Interviewer: The binder covers a largely hydrophobic helical patch and the neighbouring strands and loops of GTP-dependent dephospho-CoA kinase from Thermosphaera aggregans.

The target sequence is: MASAGRSIPCLKPPDHLRKALSLPQGKLYVSDKQAITGLSCDAAVGDVVSRNHYARIRVVDYKTKRNIPTGKGPAGSRVFRVVNPPGCVSLNSFTIGFLKGEHVVEVIGEEDLLVFPLALPSTGVSSIIYGQPNVGVVELDARGIRILKLLKTFKPVNGFI

The starting design, an 82-residue minibinder, is: QFFFNKDFSEENKQKPLSLMLLLMAKVFPNDPDMKKIIEILKKEGLIKSPDDDGDKNKEIYKLFKTNPEFSKLVEKLVKKMQ

Folding the sequences together gives this model.
Amino acid sequence: MASAGRSIPCLKPPDHLRKALSLPQGKLYVSDKQAITGLSCDAAVGDVVSRNHYARIRVVDYKTKRNIPTGKGPAGSRVFRVVNPPGCVSLNSFTIGFLKGEHVVEVIGEEDLLVFPLALPSTGVSSIIYGQPNVGVVELDARGIRILKLLKTFKPVNGFI
Amino acid sequence: QFFFNKDFSEENKQKPLSLMLLLMAKVFPNDPDMKKIIEILKKEGLIKSPDDDGDKNKEIYKLFKTNPEFSKLVEKLVKKMQ
Repeated sequence: MASAGRSIPCLKPPDHLRKALSLPQGKLYVSDKQAITGLSCDAAVGDVVSRNHYARIRVVDYKTKRNIPTGKGPAGSRVFRVVNPPGCVSLNSFTIGFLKGEHVVEVIGEEDLLVFPLALPSTGVSSIIYGQPNVGVVELDARGIRILKLLKTFKPVNGFI
Repeated sequence: QFFFNKDFSEENKQKPLSLMLLLMAKVFPNDPDMKKIIEILKKEGLIKSPDDDGDKNKEIYKLFKTNPEFSKLVEKLVKKMQ
């Protein structure tokens, strides 16, 4: 039915990995505006940190749309769009791990678990930042995630958007 | 297209296919087309099991480019991800 939700093949991390991301998983910078002067990274996940910091890859879902133009990023950035249902990582979202150059990844859905695709060894991404609500910015080492081992623990699910 | 996006580097052209086949095997383990893909990969000596995380990117990419049966099966599975 055209009115029914769309089912998308996804991989779901075990609950303990999801809960781990709700806690700082790296160096924590305290900032109520989630803006750290002089901090740059290879990838930024989240609308506020992506707006406030330089990153080669910026992953946004535009829930704070007022401050991030649709389809546009910094000069020279390309837009790459993925659909990622809440609570999981869609198979299409894993392709962001292969993007060359500067990109804005526009996410229809939720973007926070896309830390996992960015941690793929092929990405050239070693530093990832994300916002820690009401605290600041977390900077983590993508290599410490050991994503290929973690992927063995992810379970197939159908995600809905 | 899905695996051959111009936004991917030439060095990374081969890696999306291998990764996505691994992920599709996890999501579609009982799909007849996926089973045929796994059978072909085993026959070519490119995997030992469906969850093999070996580094055979170049060989799998070459197979995709040179074996029409394999490439048609992969394209069918890609449509299921849409």

How do they meet?

Designer: The binder's first helix lies against target L91, F94 and F98, while its N-terminal loop reaches target R78, K100 and H103. All structures and outcomes here come from computation, and none from measurement. Each variant is compared with the parent, the best design so far.

Interviewer: Binder L23, in the first helix, rests against target L91 and F94. Would L23P be a predicted gain or loss for binding?

Designer: A large loss, with no reliable placement for the binder. Proline lacks the backbone NH that a helix uses for hydrogen bonding, so it probably distorts the helix as well as removing leucine's contacts.

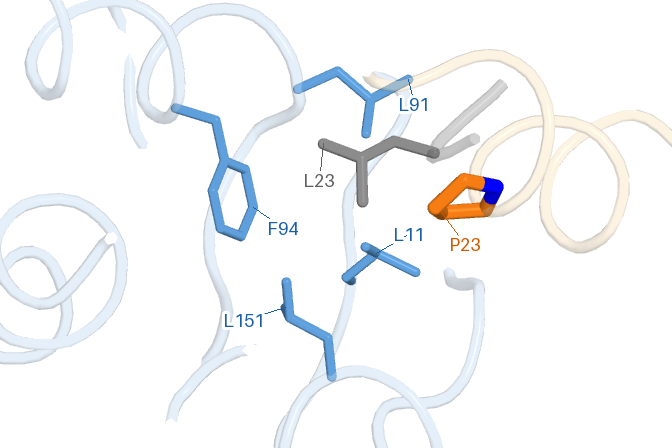
L23P laid onto the parent's pose near target L11, L91, F94 and L151, with the old side chain gray, the new one orange and target residues blue. Each close-up shows one of several predicted models, with close polar atoms joined by dashes; the description keeps to bonds found in a majority of the models.

Interviewer: L23R replaces that same leucine beside target L91 and F94. In the model, does it tighten or loosen the complex?

Designer: It loosens it greatly, and the binding geometry becomes uncertain. Arginine suits a helix, but its charge would sit among hydrophobic side chains, probably losing water without gaining a partner.

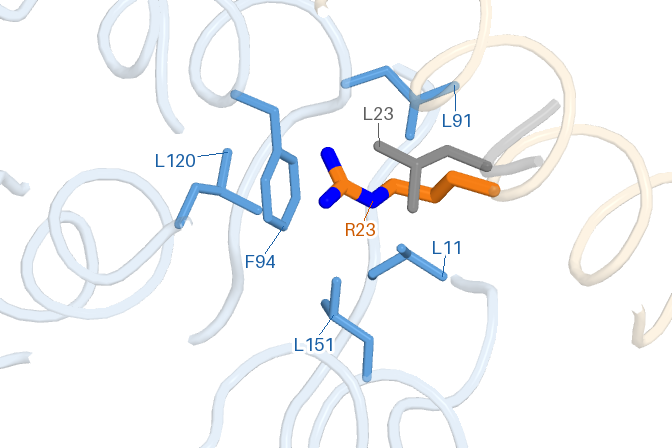
L23R laid onto the parent's pose near target L11, L91, F94, L120 and L151.

Interviewer: One turn earlier, binder L19 touches target F98 and L120. Is L19M expected to do anything to binding?

Designer: Yes, it weakens predicted binding, and no dependable pose emerges. Methionine is hydrophobic too, but its slender, flexible chain may offer these residues a less firm surface.

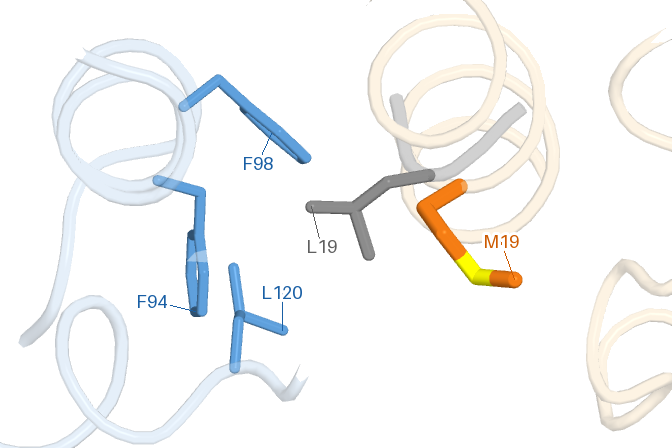
L19M overlaid on the parent's pose near target F94, F98 and L120.

Interviewer: The binder's last residue, Q82, just grazes target R6 and N92. Does the Q82I variant hold on more tightly?

Designer: Seemingly not; its predicted grip loosens and its placement is doubtful. Isoleucine may suit those polar neighbours poorly, though such faint contacts don't really explain the result.

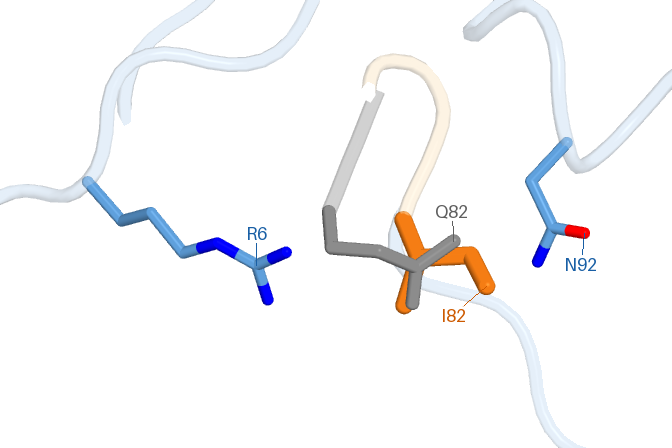
Q82I with target R6 and N92.

Interviewer: Binder M20, in the first helix, leans on target L91. Is M20L good or bad for predicted binding?

Designer: Bad; it drops, and the model can't settle on a pose. Leucine is shorter and branched, so it may lack the reach or flexibility to fit here.

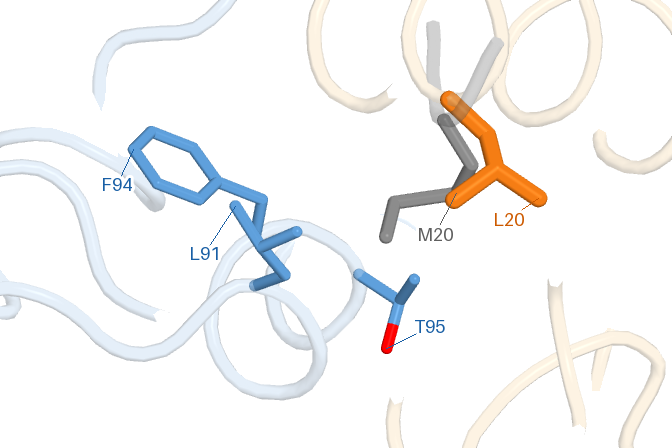
M20L with target L91, F94 and T95.

Interviewer: Back at binder L23 and its partners, target L91 and F94, would L23M be a gain or a loss in the prediction?

Designer: A large loss, without a trustworthy pose. Methionine is uncharged and comfortable in a helix, so I infer that this site depends on leucine's shape as well as its hydrophobicity.

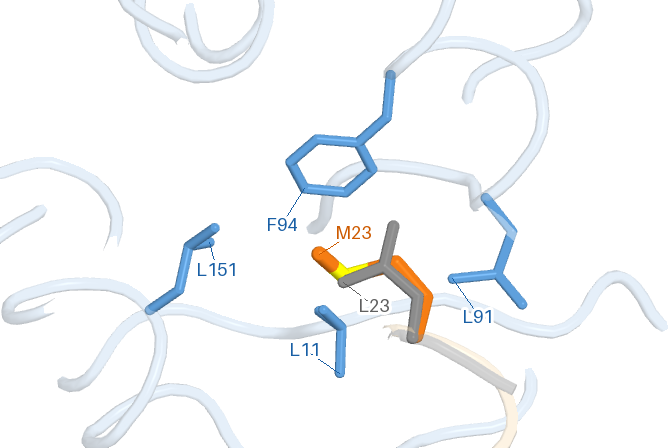
L23M with target L11, L91, F94 and L151.

Interviewer: In the binder's N-terminal loop, K6 makes a backbone hydrogen bond to target K100. Does K6I tighten or loosen the modelled complex?

Designer: It loosens it, leaving the arrangement uncertain. Isoleucine could in principle make the same backbone bond, so that contact doesn't explain the loss. Branching next to the backbone might alter the loop's shape.

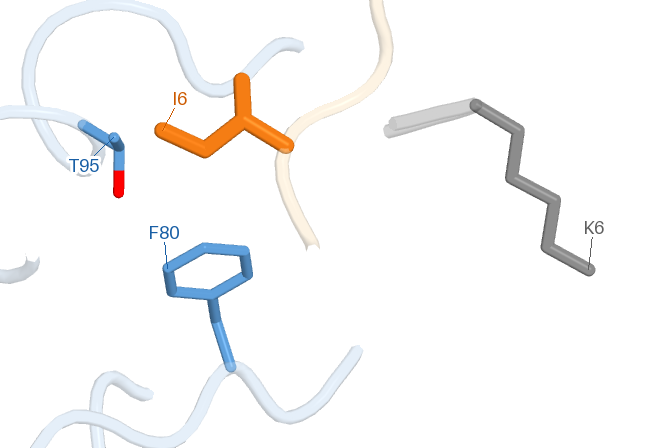
K6I laid onto the parent's pose near target F80 and T95.

Interviewer: L19A replaces the binder leucine that meets target F98 and L120. Does it affect predicted binding at all?

Designer: Yes, it weakens it severely, and no convincing pose remains. Alanine's methyl group probably falls well short of those residues and leaves a gap in the interface.

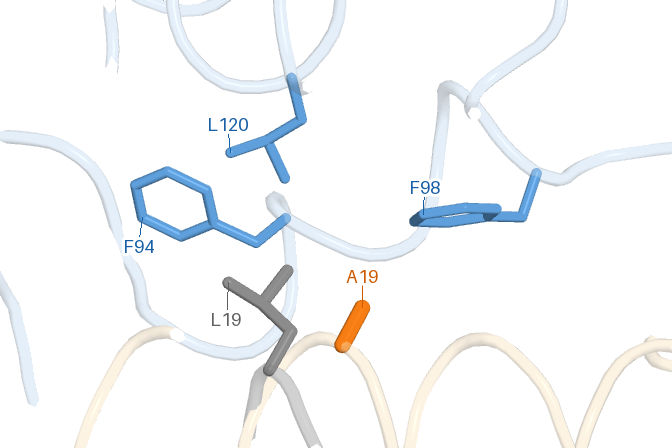
L19A with target F94, F98 and L120.

Interviewer: Binder P16, early in the first helix, touches target F98. Is the P16M variant predicted to hold on more tightly?

Designer: Seemingly yes, by a large margin, and it becomes the parent. M16 keeps the contact with target F98 and also reaches T95. Elsewhere, binder K15 gains a hydrogen bond to the backbone of target S122, while binder K6 loses its bond to target K100. The longer side chain probably covers more of the patch, and restoring a backbone NH may steady the helix.

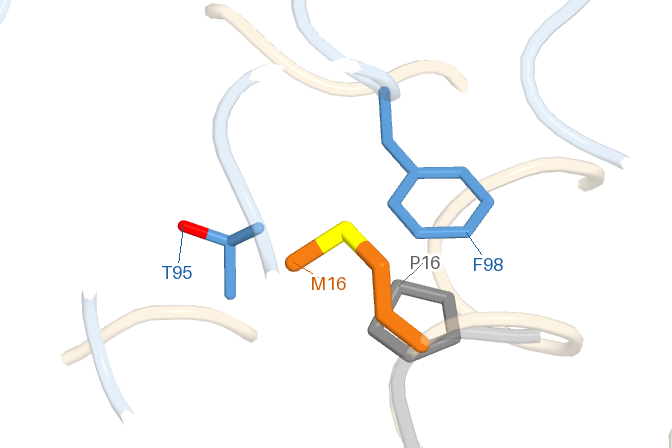
P16M with target T95 and F98.

Interviewer: With M16 in place, binder L23 still sits against target L91 and F94. Is L23I good or bad for computed affinity?

Designer: Bad; it falls sharply. I23 retains both partners and even touches target L11, so the contacts alone don't account for it. Isoleucine branches closer to the backbone, which may spoil the fit or strain the helix. Touching more residues needn't mean fitting better.

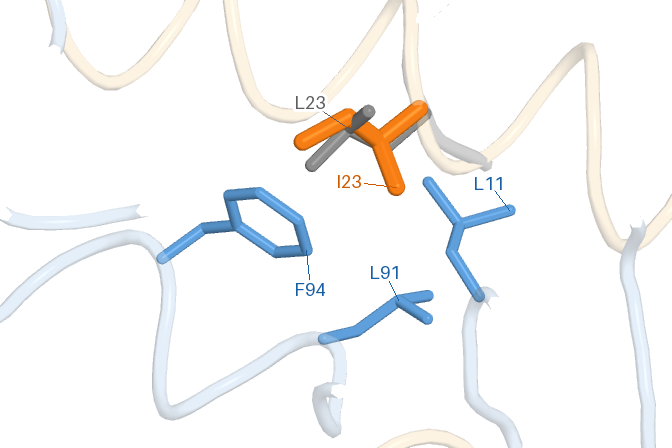
L23I with target L11, L91 and F94.

Interviewer: Next door, binder L22 has no consistent contact with the target. Would L22Y be a predicted gain or loss?

Designer: Neither one, so the parent keeps L22. The tyrosine only brushes target K152, probably burying too little of its ring to matter.

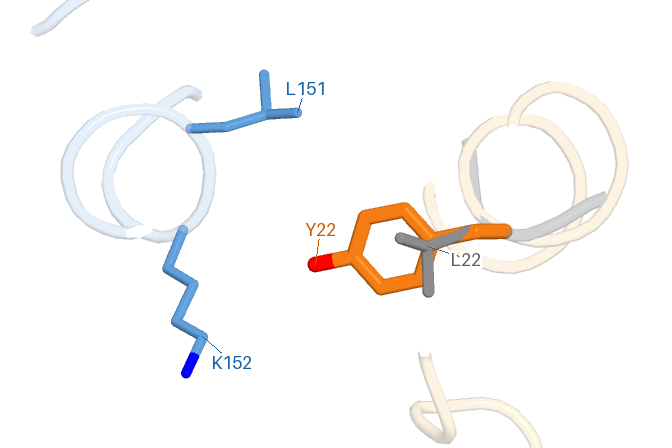
L22Y with target L151 and K152.

Interviewer: Binder D7 lies against target R78 and H103, forming a salt bridge with the first and a hydrogen bond with the second. Its backbone also bonds to that of target K100. Does D7T tighten or loosen the modelled complex?

Designer: It loosens it. T7 keeps only the backbone bond. Threonine is polar but uncharged, which suggests that aspartate's carboxylate is what suits this basic edge of the site.

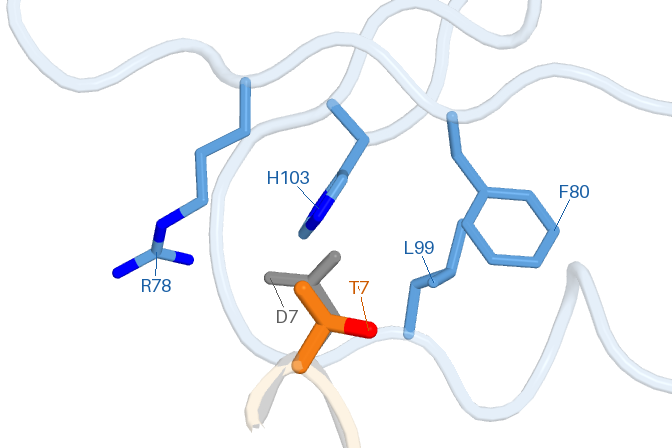
D7T with target R78, F80, L99 and H103.

Interviewer: Binder N12, in the first helix, touches target F98 and hydrogen-bonds to its backbone. Does N12F change predicted binding?

Designer: Yes, it weakens it greatly, and the binder has no clear placement. A phenyl ring can't supply that hydrogen bond and may crowd the target's backbone. Even beside an aromatic residue, the useful partner can be small and polar.

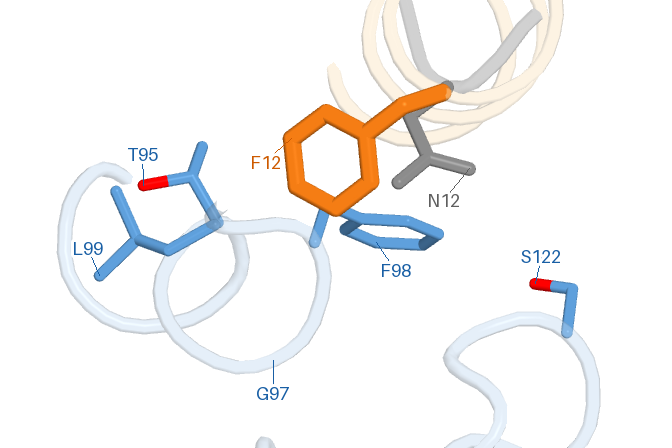
N12F laid onto the parent's pose near target T95, G97, F98, L99 and S122.

Interviewer: Now L23R on the parent carrying M16, again replacing the leucine against target L91 and F94. Does this variant hold on more tightly?

Designer: Seemingly not; its predicted grip is far looser, with no reliable pose. The gain at position 16 apparently can't offset the likely cost of a charge in this hydrophobic spot.

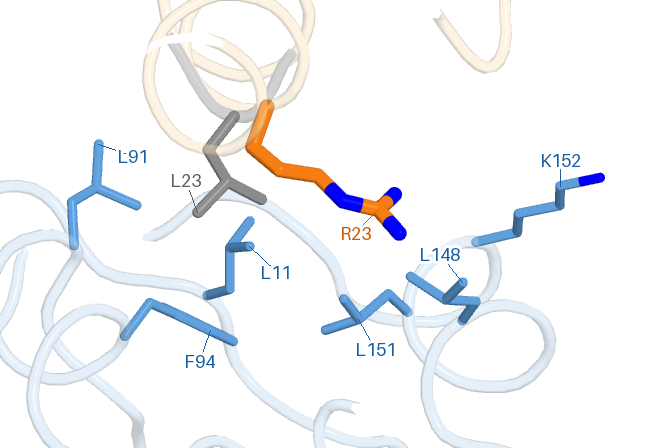
L23R overlaid on the parent's pose near target L11, L91, F94, L148, L151 and K152.

Interviewer: Binder I38, in the second helix, makes no lasting target contact. Is I38V good or bad for predicted binding?

Designer: Neither, really. It holds steady, and I38 stays. Valine makes no lasting contact either, and the fold presumably tolerates a slightly smaller side chain.

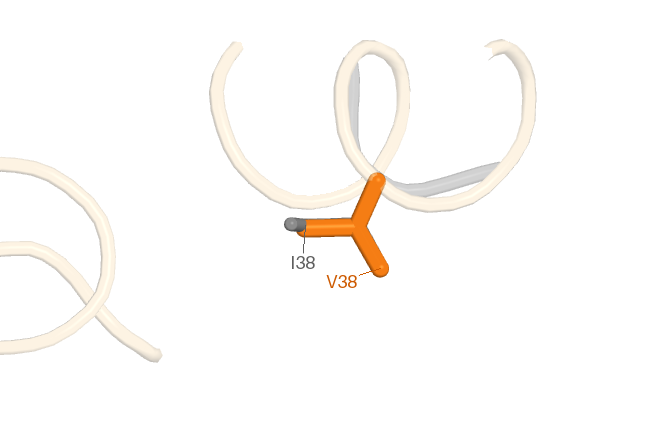
I38V, with no target residue close enough to be drawn.

Interviewer: In the current parent, binder L19 touches target F98. Would L19F be a gain or a loss in the model?

Designer: A gain, and it joins M16 in the new parent. F19 contacts target F94, F98, L120 and L151. A broad, rigid ring probably fills this hollow better than leucine, flexible methionine or tiny alanine.

Other contacts shift too. Binder M20 touches target L91 again, and the hydrogen bond to the backbone of target S122 passes from binder K15 to N12, with K15 leaving that residue. Binder D7 now lies against target F80 instead of R78, though its salt bridge to R78 survives.

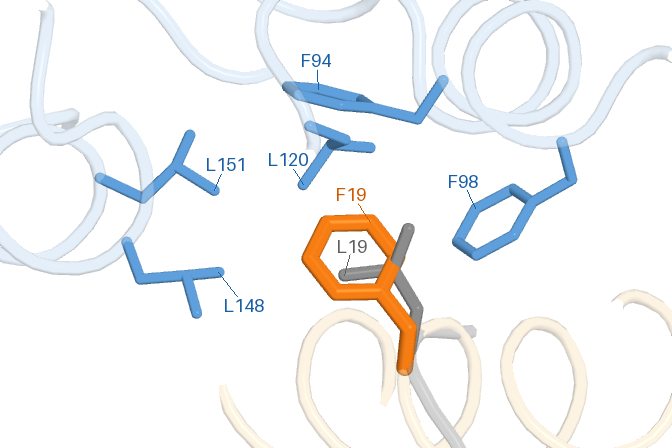
L19F with target F94, F98, L120, L148 and L151.

Interviewer: Binder N5, in the N-terminal loop, lightly brushes target R78 and F80. Does N5V tighten or loosen the computed complex?

Designer: Neither; the modelled complex is about as strong, so N5 stays. V5 has no persistent target contact, suggesting that asparagine's light touch contributes little.

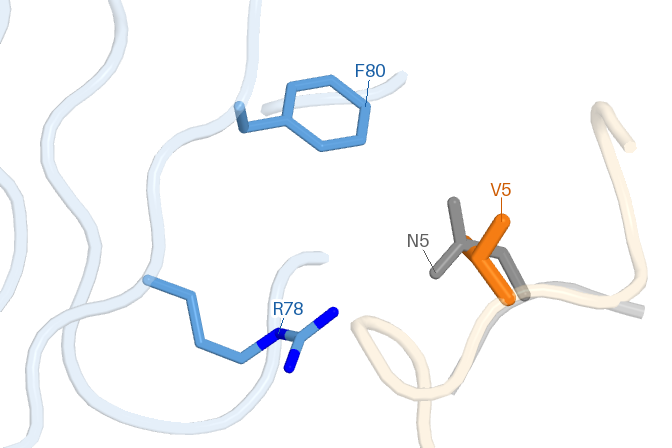
N5V with target R78 and F80.

Interviewer: Which design comes out best overall?

Designer: P16M/L19F. Its predicted binding is far better than the starting design's, and its interface is modelled with confidence.

Its sequence is: QFFFNKDFSEENKQKMLSFMLLLMAKVFPNDPDMKKIIEILKKEGLIKSPDDDGDKNKEIYKLFKTNPEFSKLVEKLVKKMQ

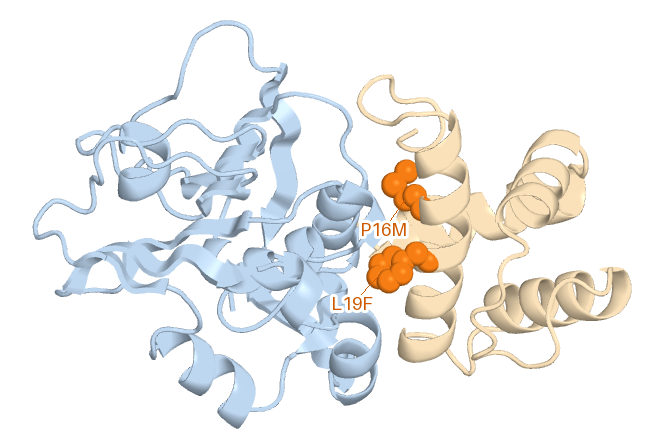
The whole final complex, with the target pale blue, the binder pale orange and the side chains changed by P16M/L19F as orange spheres.

Interviewer: So what does this target want from a binder?

Designer: The predictions favor a closely fitted hydrophobic face on the binder's first helix. That means methionine at 16 against target T95 and F98, phenylalanine at 19 among target F94, F98, L120 and L151, methionine at 20 against target L91 and T95, and leucine at 23 against target L91 and F94.

Beside that face, they favor specific polar partners: binder D7 for target R78 and H103, and binder N12 for the backbone of target F98 and S122. Binder F2, F8, K15, K26, V27, F28 and M81 also make contacts, but no variant tests their preferences.

The predictions argue against proline or arginine at 23, alanine at 19, a bulky ring at 12 and losing the charge at 7. Isoleucine at 6 or 82 also fares worse, for less clear reasons, while the edits at 5, 22 and 38 make little difference. Above all, they discourage treating hydrophobic residues as interchangeable: methionine at 19, leucine at 20, and methionine or isoleucine at 23 all weaken predicted binding, so each position seems to need its own shape.